User: How does a nanobody grip a site where greasy side chains and exposed backbone lie among charged residues? The target is the multifunctional methyltransferase subunit TRM112-like protein.

Target sequence: MKLLTHNMLTSHVKGVTKGYPLLIKATEVKVSEVEFNPNFVSRMIPKLEWSALVQAADGLGHLQDLPAELVTDYENNEDFLRKVHRVLLEVEVLEGCLQCPESGREFPISRGVPNMLLNEDEA

Starting nanobody: EVQLVESGGGLVQPGGSLRLSCAASGRISSIYQMGWYRQAPGKGRELVAGIIVALSSTGYADSVKGRFTISRDNAKNTLYLQMNSLRPEDTAVYYCAFLIFVITDDYIGIGDYWGQGTLVTVSS

This is the structural model for those sequences.
Amino acid sequence: MKLLTHNMLTSHVKGVTKGYPLLIKATEVKVSEVEFNPNFVSRMIPKLEWSALVQAADGLGHLQDLPAELVTDYENNEDFLRKVHRVLLEVEVLEGCLQCPESGREFPISRGVPNMLLNEDEA
Amino acid sequence: EVQLVESGGGLVQPGGSLRLSCAASGRISSIYQMGWYRQAPGKGRELVAGIIVALSSTGYADSVKGRFTISRDNAKNTLYLQMNSLRPEDTAVYYCAFLIFVITDDYIGIGDYWGQGTLVTVSS
Repeated sequence: MKLLTHNMLTSHVKGVTKGYPLLIKATEVKVSEVEFNPNFVSRMIPKLEWSALVQAADGLGHLQDLPAELVTDYENNEDFLRKVHRVLLEVEVLEGCLQCPESGREFPISRGVPNMLLNEDEA
Repeated sequence: EVQLVESGGGLVQPGGSLRLSCAASGRISSIYQMGWYRQAPGKGRELVAGIIVALSSTGYADSVKGRFTISRDNAKNTLYLQMNSLRPEDTAVYYCAFLIFVITDDYIGIGDYWGQGTLVTVSS
């Protein structure tokens, strides 16, 4: 699971209203090279929940790769865009789970893919 | 704007077969996962079969293993459930549900989408 995907995932368990951000419980993390696209990263930044990305990066030991607040004029700051690119797209949770912060329901991650399928009475 | 439409439900005798279809329409960037759920009268909604797209992984409820087959047509964003050797206890409203990646100028996210349901009745 890339942190871009994590930033967009919410708990849809029946009755949950505060199911975001999901808590990452990683047992295996990989960092791998992804082709840098500054236009994509620049366009994605305003659509992100920045505090959730910083919290996820911190929990995975990548806090020093991101500032707590967005840099102004980041579109022209390639160093910043590369840091966001690394955290957003190059850090991958291979094994573990995502936990709903309200219900405590755990969604398994296998081979980098969260299983978000709901059980009986959860839908 | 994303819509799921189920079809193929109906009345069938025990031991018979049905094929359910679920067609997705609207703005879809990619489909993350797909599932068939069913709800019998007075019961909760249960997962029958599911696909995790990136893993090419399928799973089935124990009660339908060996009788039901989930499949999809990627080109048409359509999910299928082939139901064989049907039993009276398979009588339910069947729902399809997709977890879909949606990217627009104003939104990026993963949405949970449900069909309206199709009734399957297994009775002699």

Expert: It has to cover nonpolar surface while giving any polar group it buries a partner. Nothing here is measured: both structures and outcomes come from a predictive model. Numbering is sequential along each chain, with no antibody scheme.

User: In the binder's CDR2, Ile52 rests on target Asn115 and Leu117, and Leu55 on target Arg111 and Val113. Give me a call on I52L+L55R: keep, cut, or indifferent?

Expert: Cut; predicted binding worsens sharply. No reliable complex emerges. Placing arginine near target Arg111 may be costly, but either change could be responsible.

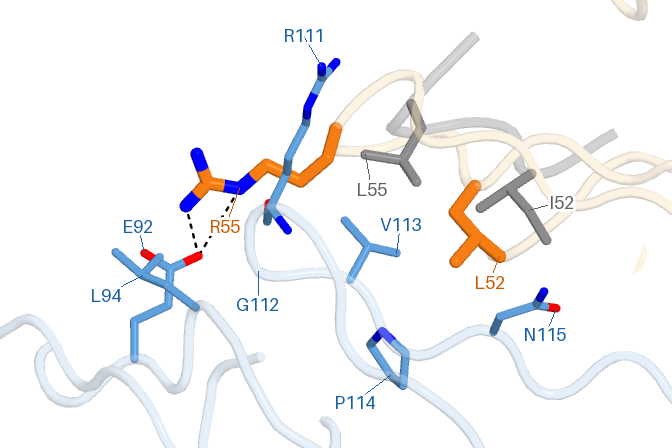
I52L+L55R near target Arg111, Val113 and Asn115, with old side chains gray, new ones orange and target residues blue. These views use one predicted model apiece and draw its polar contacts as dashes; the text goes by what most predictions agree on, which may be fewer bonds.

User: How does L55Y+I103T alter the interaction? Binder Ile103, in CDR3, has no persistent contact.

Expert: The modelled interaction is greatly diminished, and the binder's placement becomes uncertain. Tyrosine may be too bulky for leucine's spot, though its effect isn't isolated.

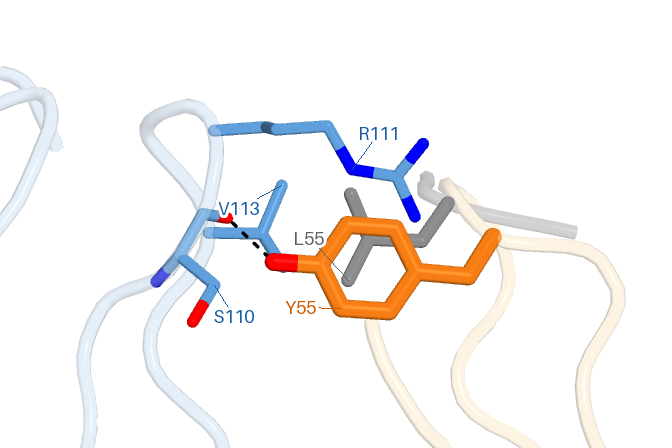
L55Y beside target Ser110, Arg111 and Val113.

User: Binder Asp112, in CDR3, lies against target His12. Does I52V+D112L enhance binding?

Expert: Yes, predicted binding improves greatly, making this the current lead. Val52 keeps target Asn115 but leaves Leu117, while Leu112 still meets His12. Leucine may cover the histidine ring without the cost of stripping water from a carboxylate, although the changes share the credit.

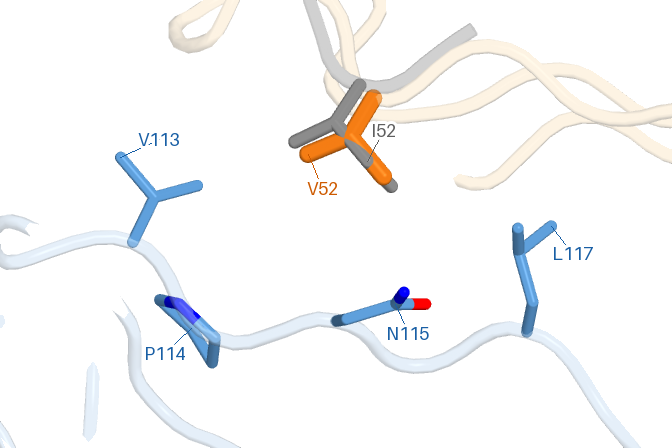
I52V beside target Asn115 and Leu117.

User: Binder Leu99, in CDR3, sits on target Met116. Would L55F+L99Y give a stronger or weaker binder?

Expert: Much weaker, by prediction. Phe55 adds target Ser110 and Tyr99 adds His12, but the binder's framework Leu47 loses target Leu117. The rings may shift the fit despite touching more.

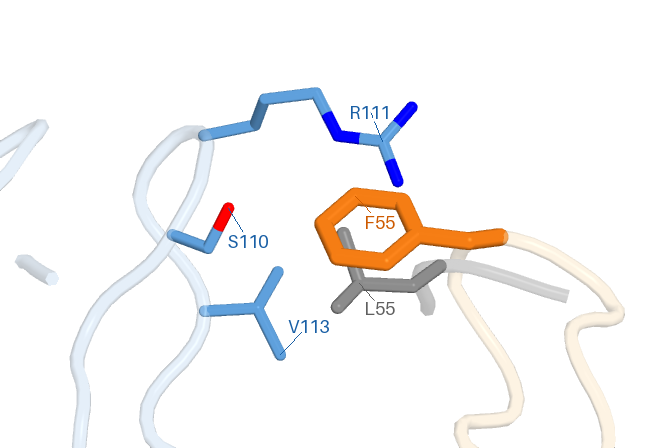
L55F beside target Ser110, Arg111 and Val113.

User: With binder Leu55 on target Arg111 and Val113, and Leu112 on His12, what's the call on L55R+L112F?

Expert: Cut; computed binding falls steeply. Phe112 also reaches target Leu118. Arg55 retains leucine's neighbours but brings positive charge close to Arg111, so repulsion plausibly contributes.

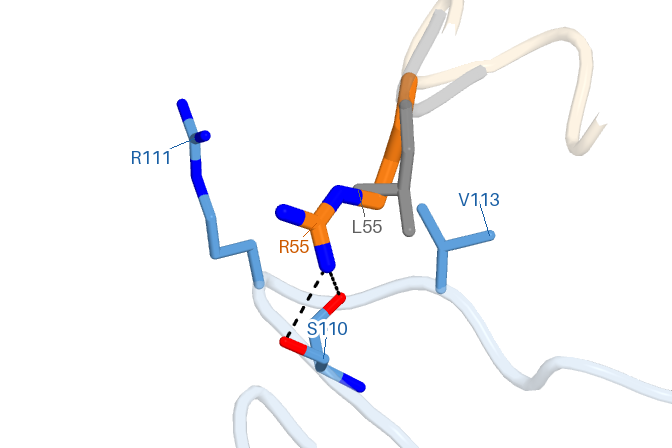
L55R beside target Arg111 and Val113.

User: Binder Ala54 touches target Val113, and Leu99 covers Met116. What does A54P+L99V do to the interaction?

Expert: The predicted interaction is severely diminished, with no dependable docking. Proline could distort CDR2, or the shorter valine could leave Met116 poorly covered.

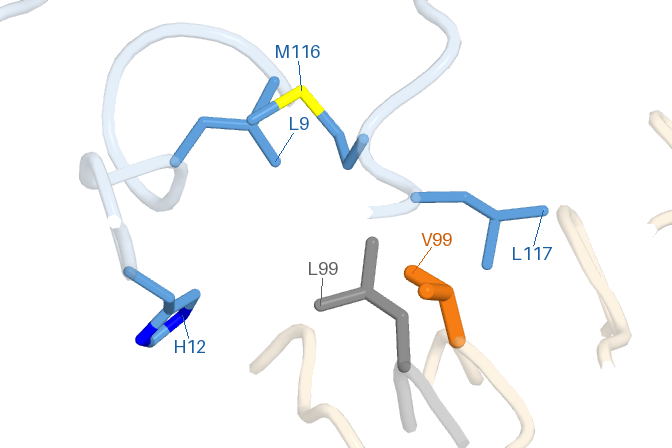
L99V near target Leu9, His12, Met116 and Leu117.

User: Binder Met34, in CDR1, only grazes target Leu117. Does M34Y enhance binding?

Expert: Yes, predicted binding improves, and the current lead now carries Tyr34 with Val52 and Leu112. Tyrosine also just grazes Leu117, so contacts don't explain the gain. This position usually faces the nanobody's core, suggesting an indirect effect.

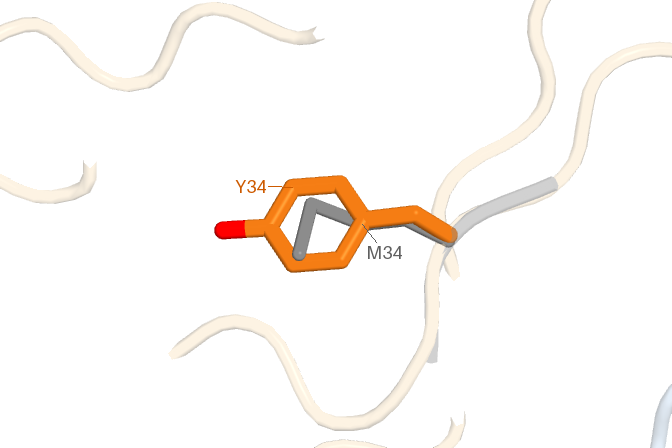
M34Y, with no target residue near enough to draw.

User: In CDR3, binder Phe101 leans on target Met8, and Leu112 on His12. Is F101W+L112Y stronger or weaker?

Expert: Far weaker in the model. Trp101 stays on Met8, and Tyr112 gains a hydrogen bond to the backbone of target Leu118. However, binder Ile110 loses Met8 and Gln33 stops packing against target Met116, so the larger rings may displace existing contacts.

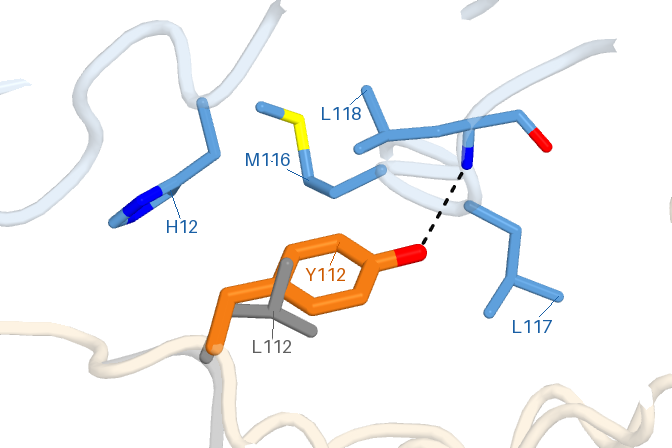
L112Y beside target His12 and Leu118.

User: In the current lead, binder Leu55 also has a backbone hydrogen bond with target Arg111, and Asp105 has one with target Lys47. Keep or cut L55I+D105T?

Expert: Cut; predicted binding worsens. Ile55 preserves the packing on Arg111 and Val113, but both hydrogen bonds disappear and Thr105 scarcely reaches Lys47. Branching next to the backbone may reposition either loop.

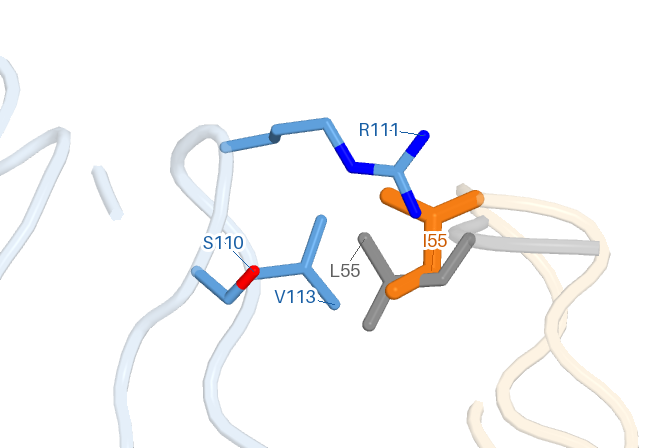
L55I beside target Arg111 and Val113.

User: How does L55T+L99T alter things, replacing the binder leucines on target Val113 and Met116?

Expert: The computed interaction is much diminished, and no convincing arrangement is found. Threonine is shorter and more polar, so it probably covers these greasy side chains poorly.

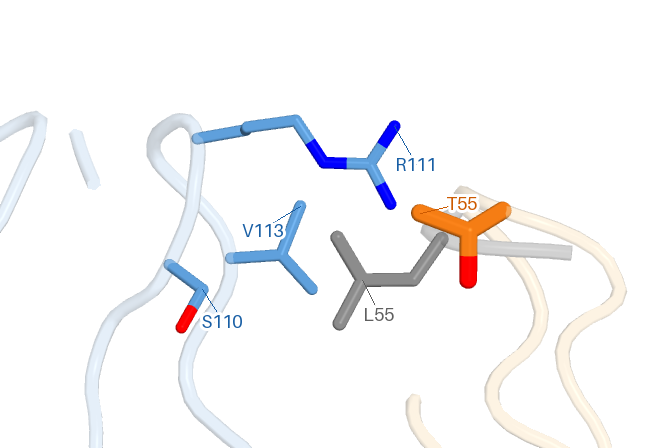
L55T laid onto the earlier design's pose, beside target Arg111 and Val113.

User: Binder Gly35, in CDR1, just brushes target Leu117. Does G35I+L55Q, which also replaces the leucine on Val113, enhance binding?

Expert: No, expected binding drops heavily, leaving no trustworthy pose. Isoleucine may not fit glycine's space, and glutamine puts a polar amide by a nonpolar contact.

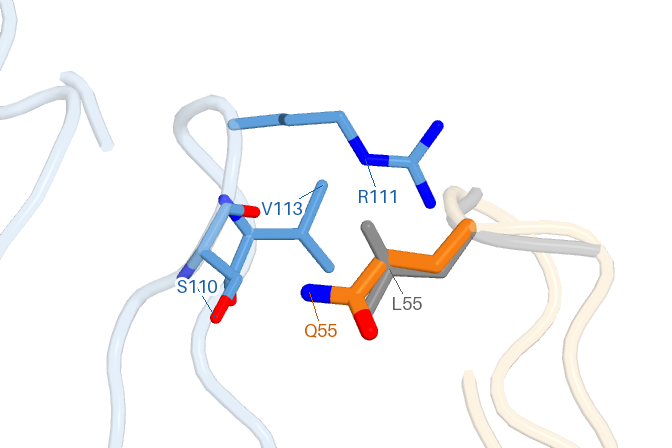
L55Q laid onto the earlier design's pose, beside target Arg111 and Val113.

User: Binder Tyr32, in CDR1, has no stable contact in the current lead, and Gly111, in CDR3, skims target His12. Is Y32R+G111L stronger or weaker?

Expert: Predicted to be much weaker, with the complex unresolved. The old contacts offer no explanation, though either change might reshape its loop.

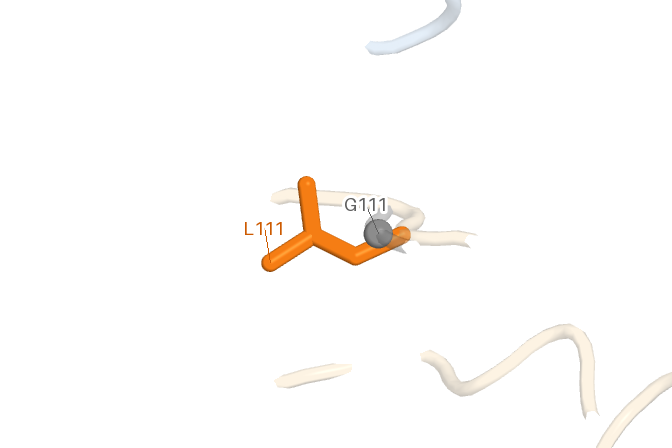
G111L, with no target residue close enough to show.

User: What's your call on L55F+L99G, at the binder leucines facing target Val113 and Met116?

Expert: Cut; modelled binding worsens greatly, and the binder finds no settled position. Glycine removes the side chain covering Met116, a plausible cost, but Phe55 may contribute too.

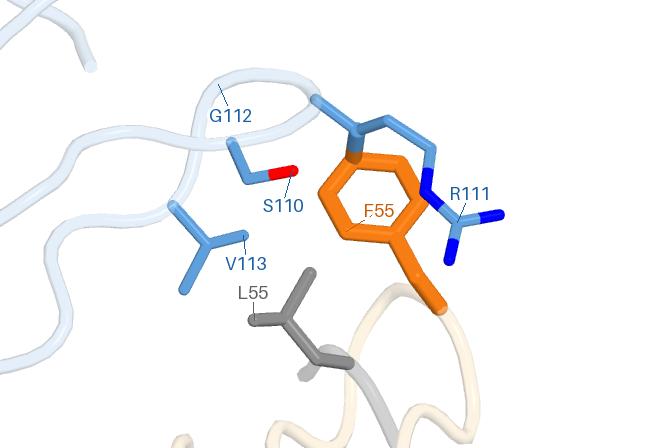
L55F near target Ser110, Arg111 and Val113.

User: Binder Val52 contacts target Asn115 and Leu117 in the current lead, and Gly111 skims His12. How does V52I+G111L alter the interaction?

Expert: The predicted interaction is enhanced, and this becomes the current lead, retaining Tyr34 and Leu112. Ile52 touches Asn115, and Leu111 still only skims His12. Elsewhere, binder Ile110 gains a backbone-to-backbone hydrogen bond with target Met8, Ile103 meets Lys47, and Gln33 bonds to Pro114's backbone. Binder Arg45 loses its bond to target Asp121, and Gln33 its packing on Met116.

CDR3 may be seated better. Leu111 is evidently tolerable here, which casts suspicion on Y32R in the earlier pair.

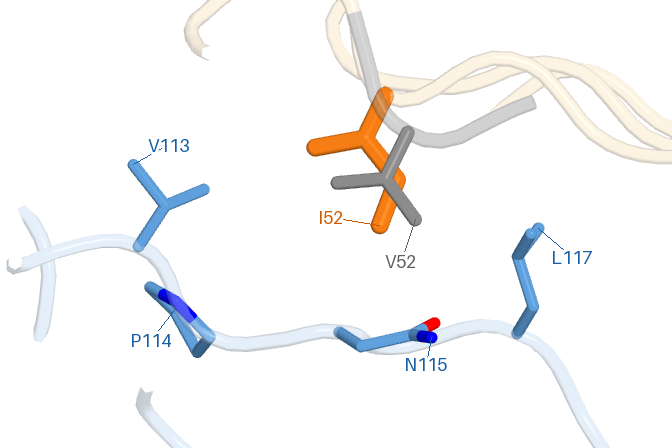
V52I beside target Asn115 and Leu117.

User: Binder Thr104 has a backbone hydrogen bond with target Lys47, and Leu112 rests on His12. Does T104W+L112N enhance binding?

Expert: No, predicted binding is greatly reduced. Trp104 holds no lasting contact, Asn112 hardly meets His12, and binder Ile110 loses its hydrogen bond to that histidine. CDR3 seems to loosen at both spots.

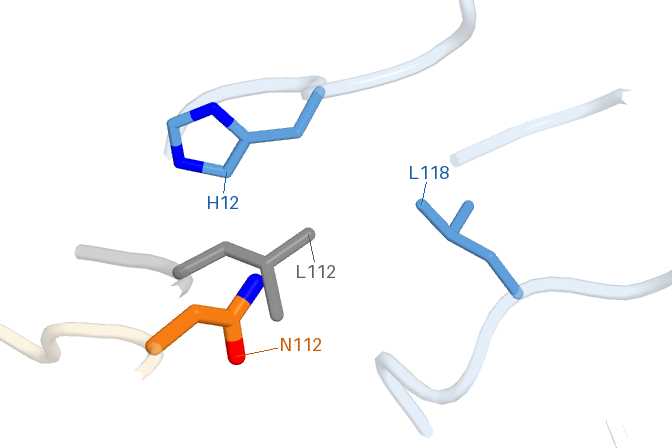
L112N near target His12 and Leu118.

User: Binder Gly109, in CDR3, lightly touches target Met8. Is G109P stronger or weaker?

Expert: Weaker, the model predicts. Proline's contact is just as faint, while binder Ile103 loses target Lys47 and Ile108 loses Met8. The loop probably needs a backbone shape that proline restricts.

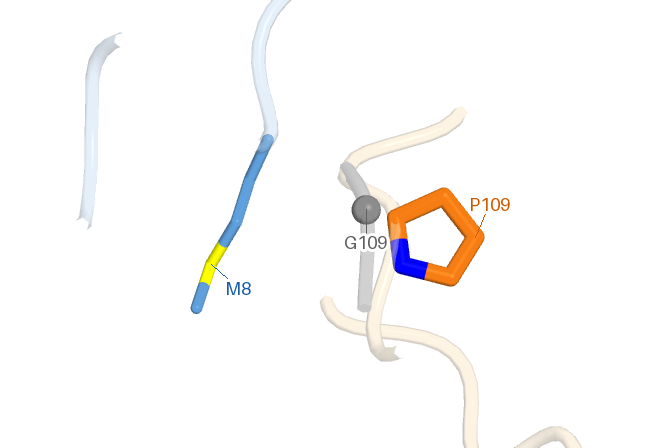
G109P near target Met8.

User: Binder Thr104 bonds to target Lys47, and Asp106 is at the fringe of Pro46 and Lys47. Keep, cut, or indifferent on T104S+D106F?

Expert: Indifferent; predicted binding is about flat, so the current lead stays. Ser104 retains the bond and Phe106 settles against Pro46, but binder Asp105 loses its bond to Lys47. Gain and loss may cancel.

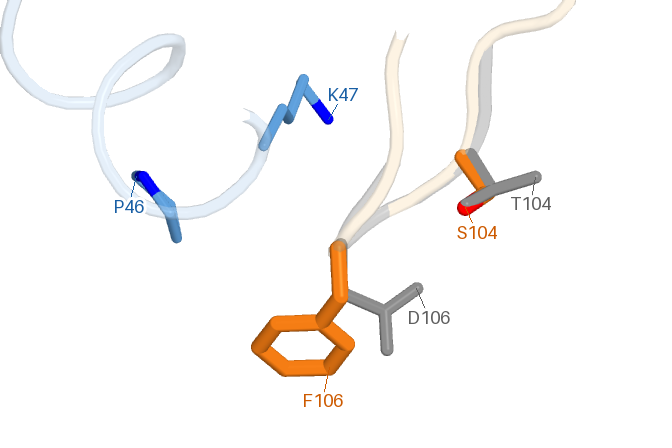
T104S+D106F beside target Pro46 and Lys47.

User: Which design comes out best overall?

Expert: The one carrying M34Y+G111L+D112L, with position 52 back to isoleucine. Its interface is confidently modelled, and its predicted binding is far better than the starting design's.

Final sequence: EVQLVESGGGLVQPGGSLRLSCAASGRISSIYQYGWYRQAPGKGRELVAGIIVALSSTGYADSVKGRFTISRDNAKNTLYLQMNSLRPEDTAVYYCAFLIFVITDDYIGILLYWGQGTLVTVSS

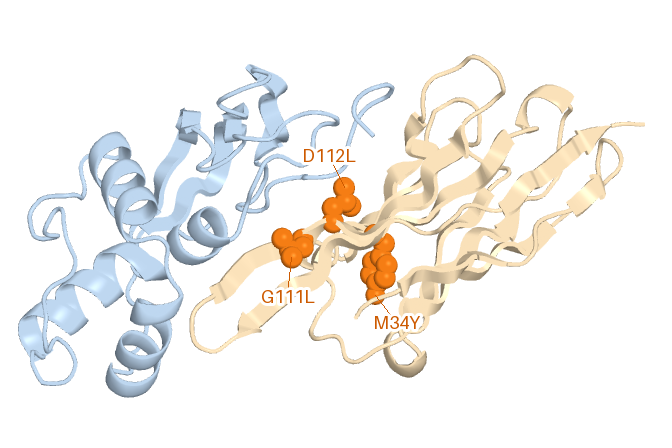
The final complex, with the target pale blue, the binder pale orange and side chains differing from the start as orange spheres.

User: What does this target want from a binder?

Expert: The predictions favor moderately sized nonpolar side chains: binder Leu55 on target Arg111 and Val113, Leu99 on Met116, Leu112 on His12, and isoleucine or valine at 52 on Asn115. Binder Phe101, Ile108 and Ile110 cover target Met8, with Ile108 also reaching Met44.

Hydrogen bonds complete the modelled interface. Binder Gln33 reaches the backbone of target Pro114 and Met116, and Tyr37 that of Leu118, while binder Thr104 and Asp105 hold target Lys47. Away from the main contacts, Tyr34 is favored and Leu111 is accommodated.

The predictions discourage proline at binder 109, positive charge near target Arg111, and aromatic, polar or smaller replacements at binder 55, 99 and 112. Those three positions were only changed in pairs, so their individual preferences remain inferences.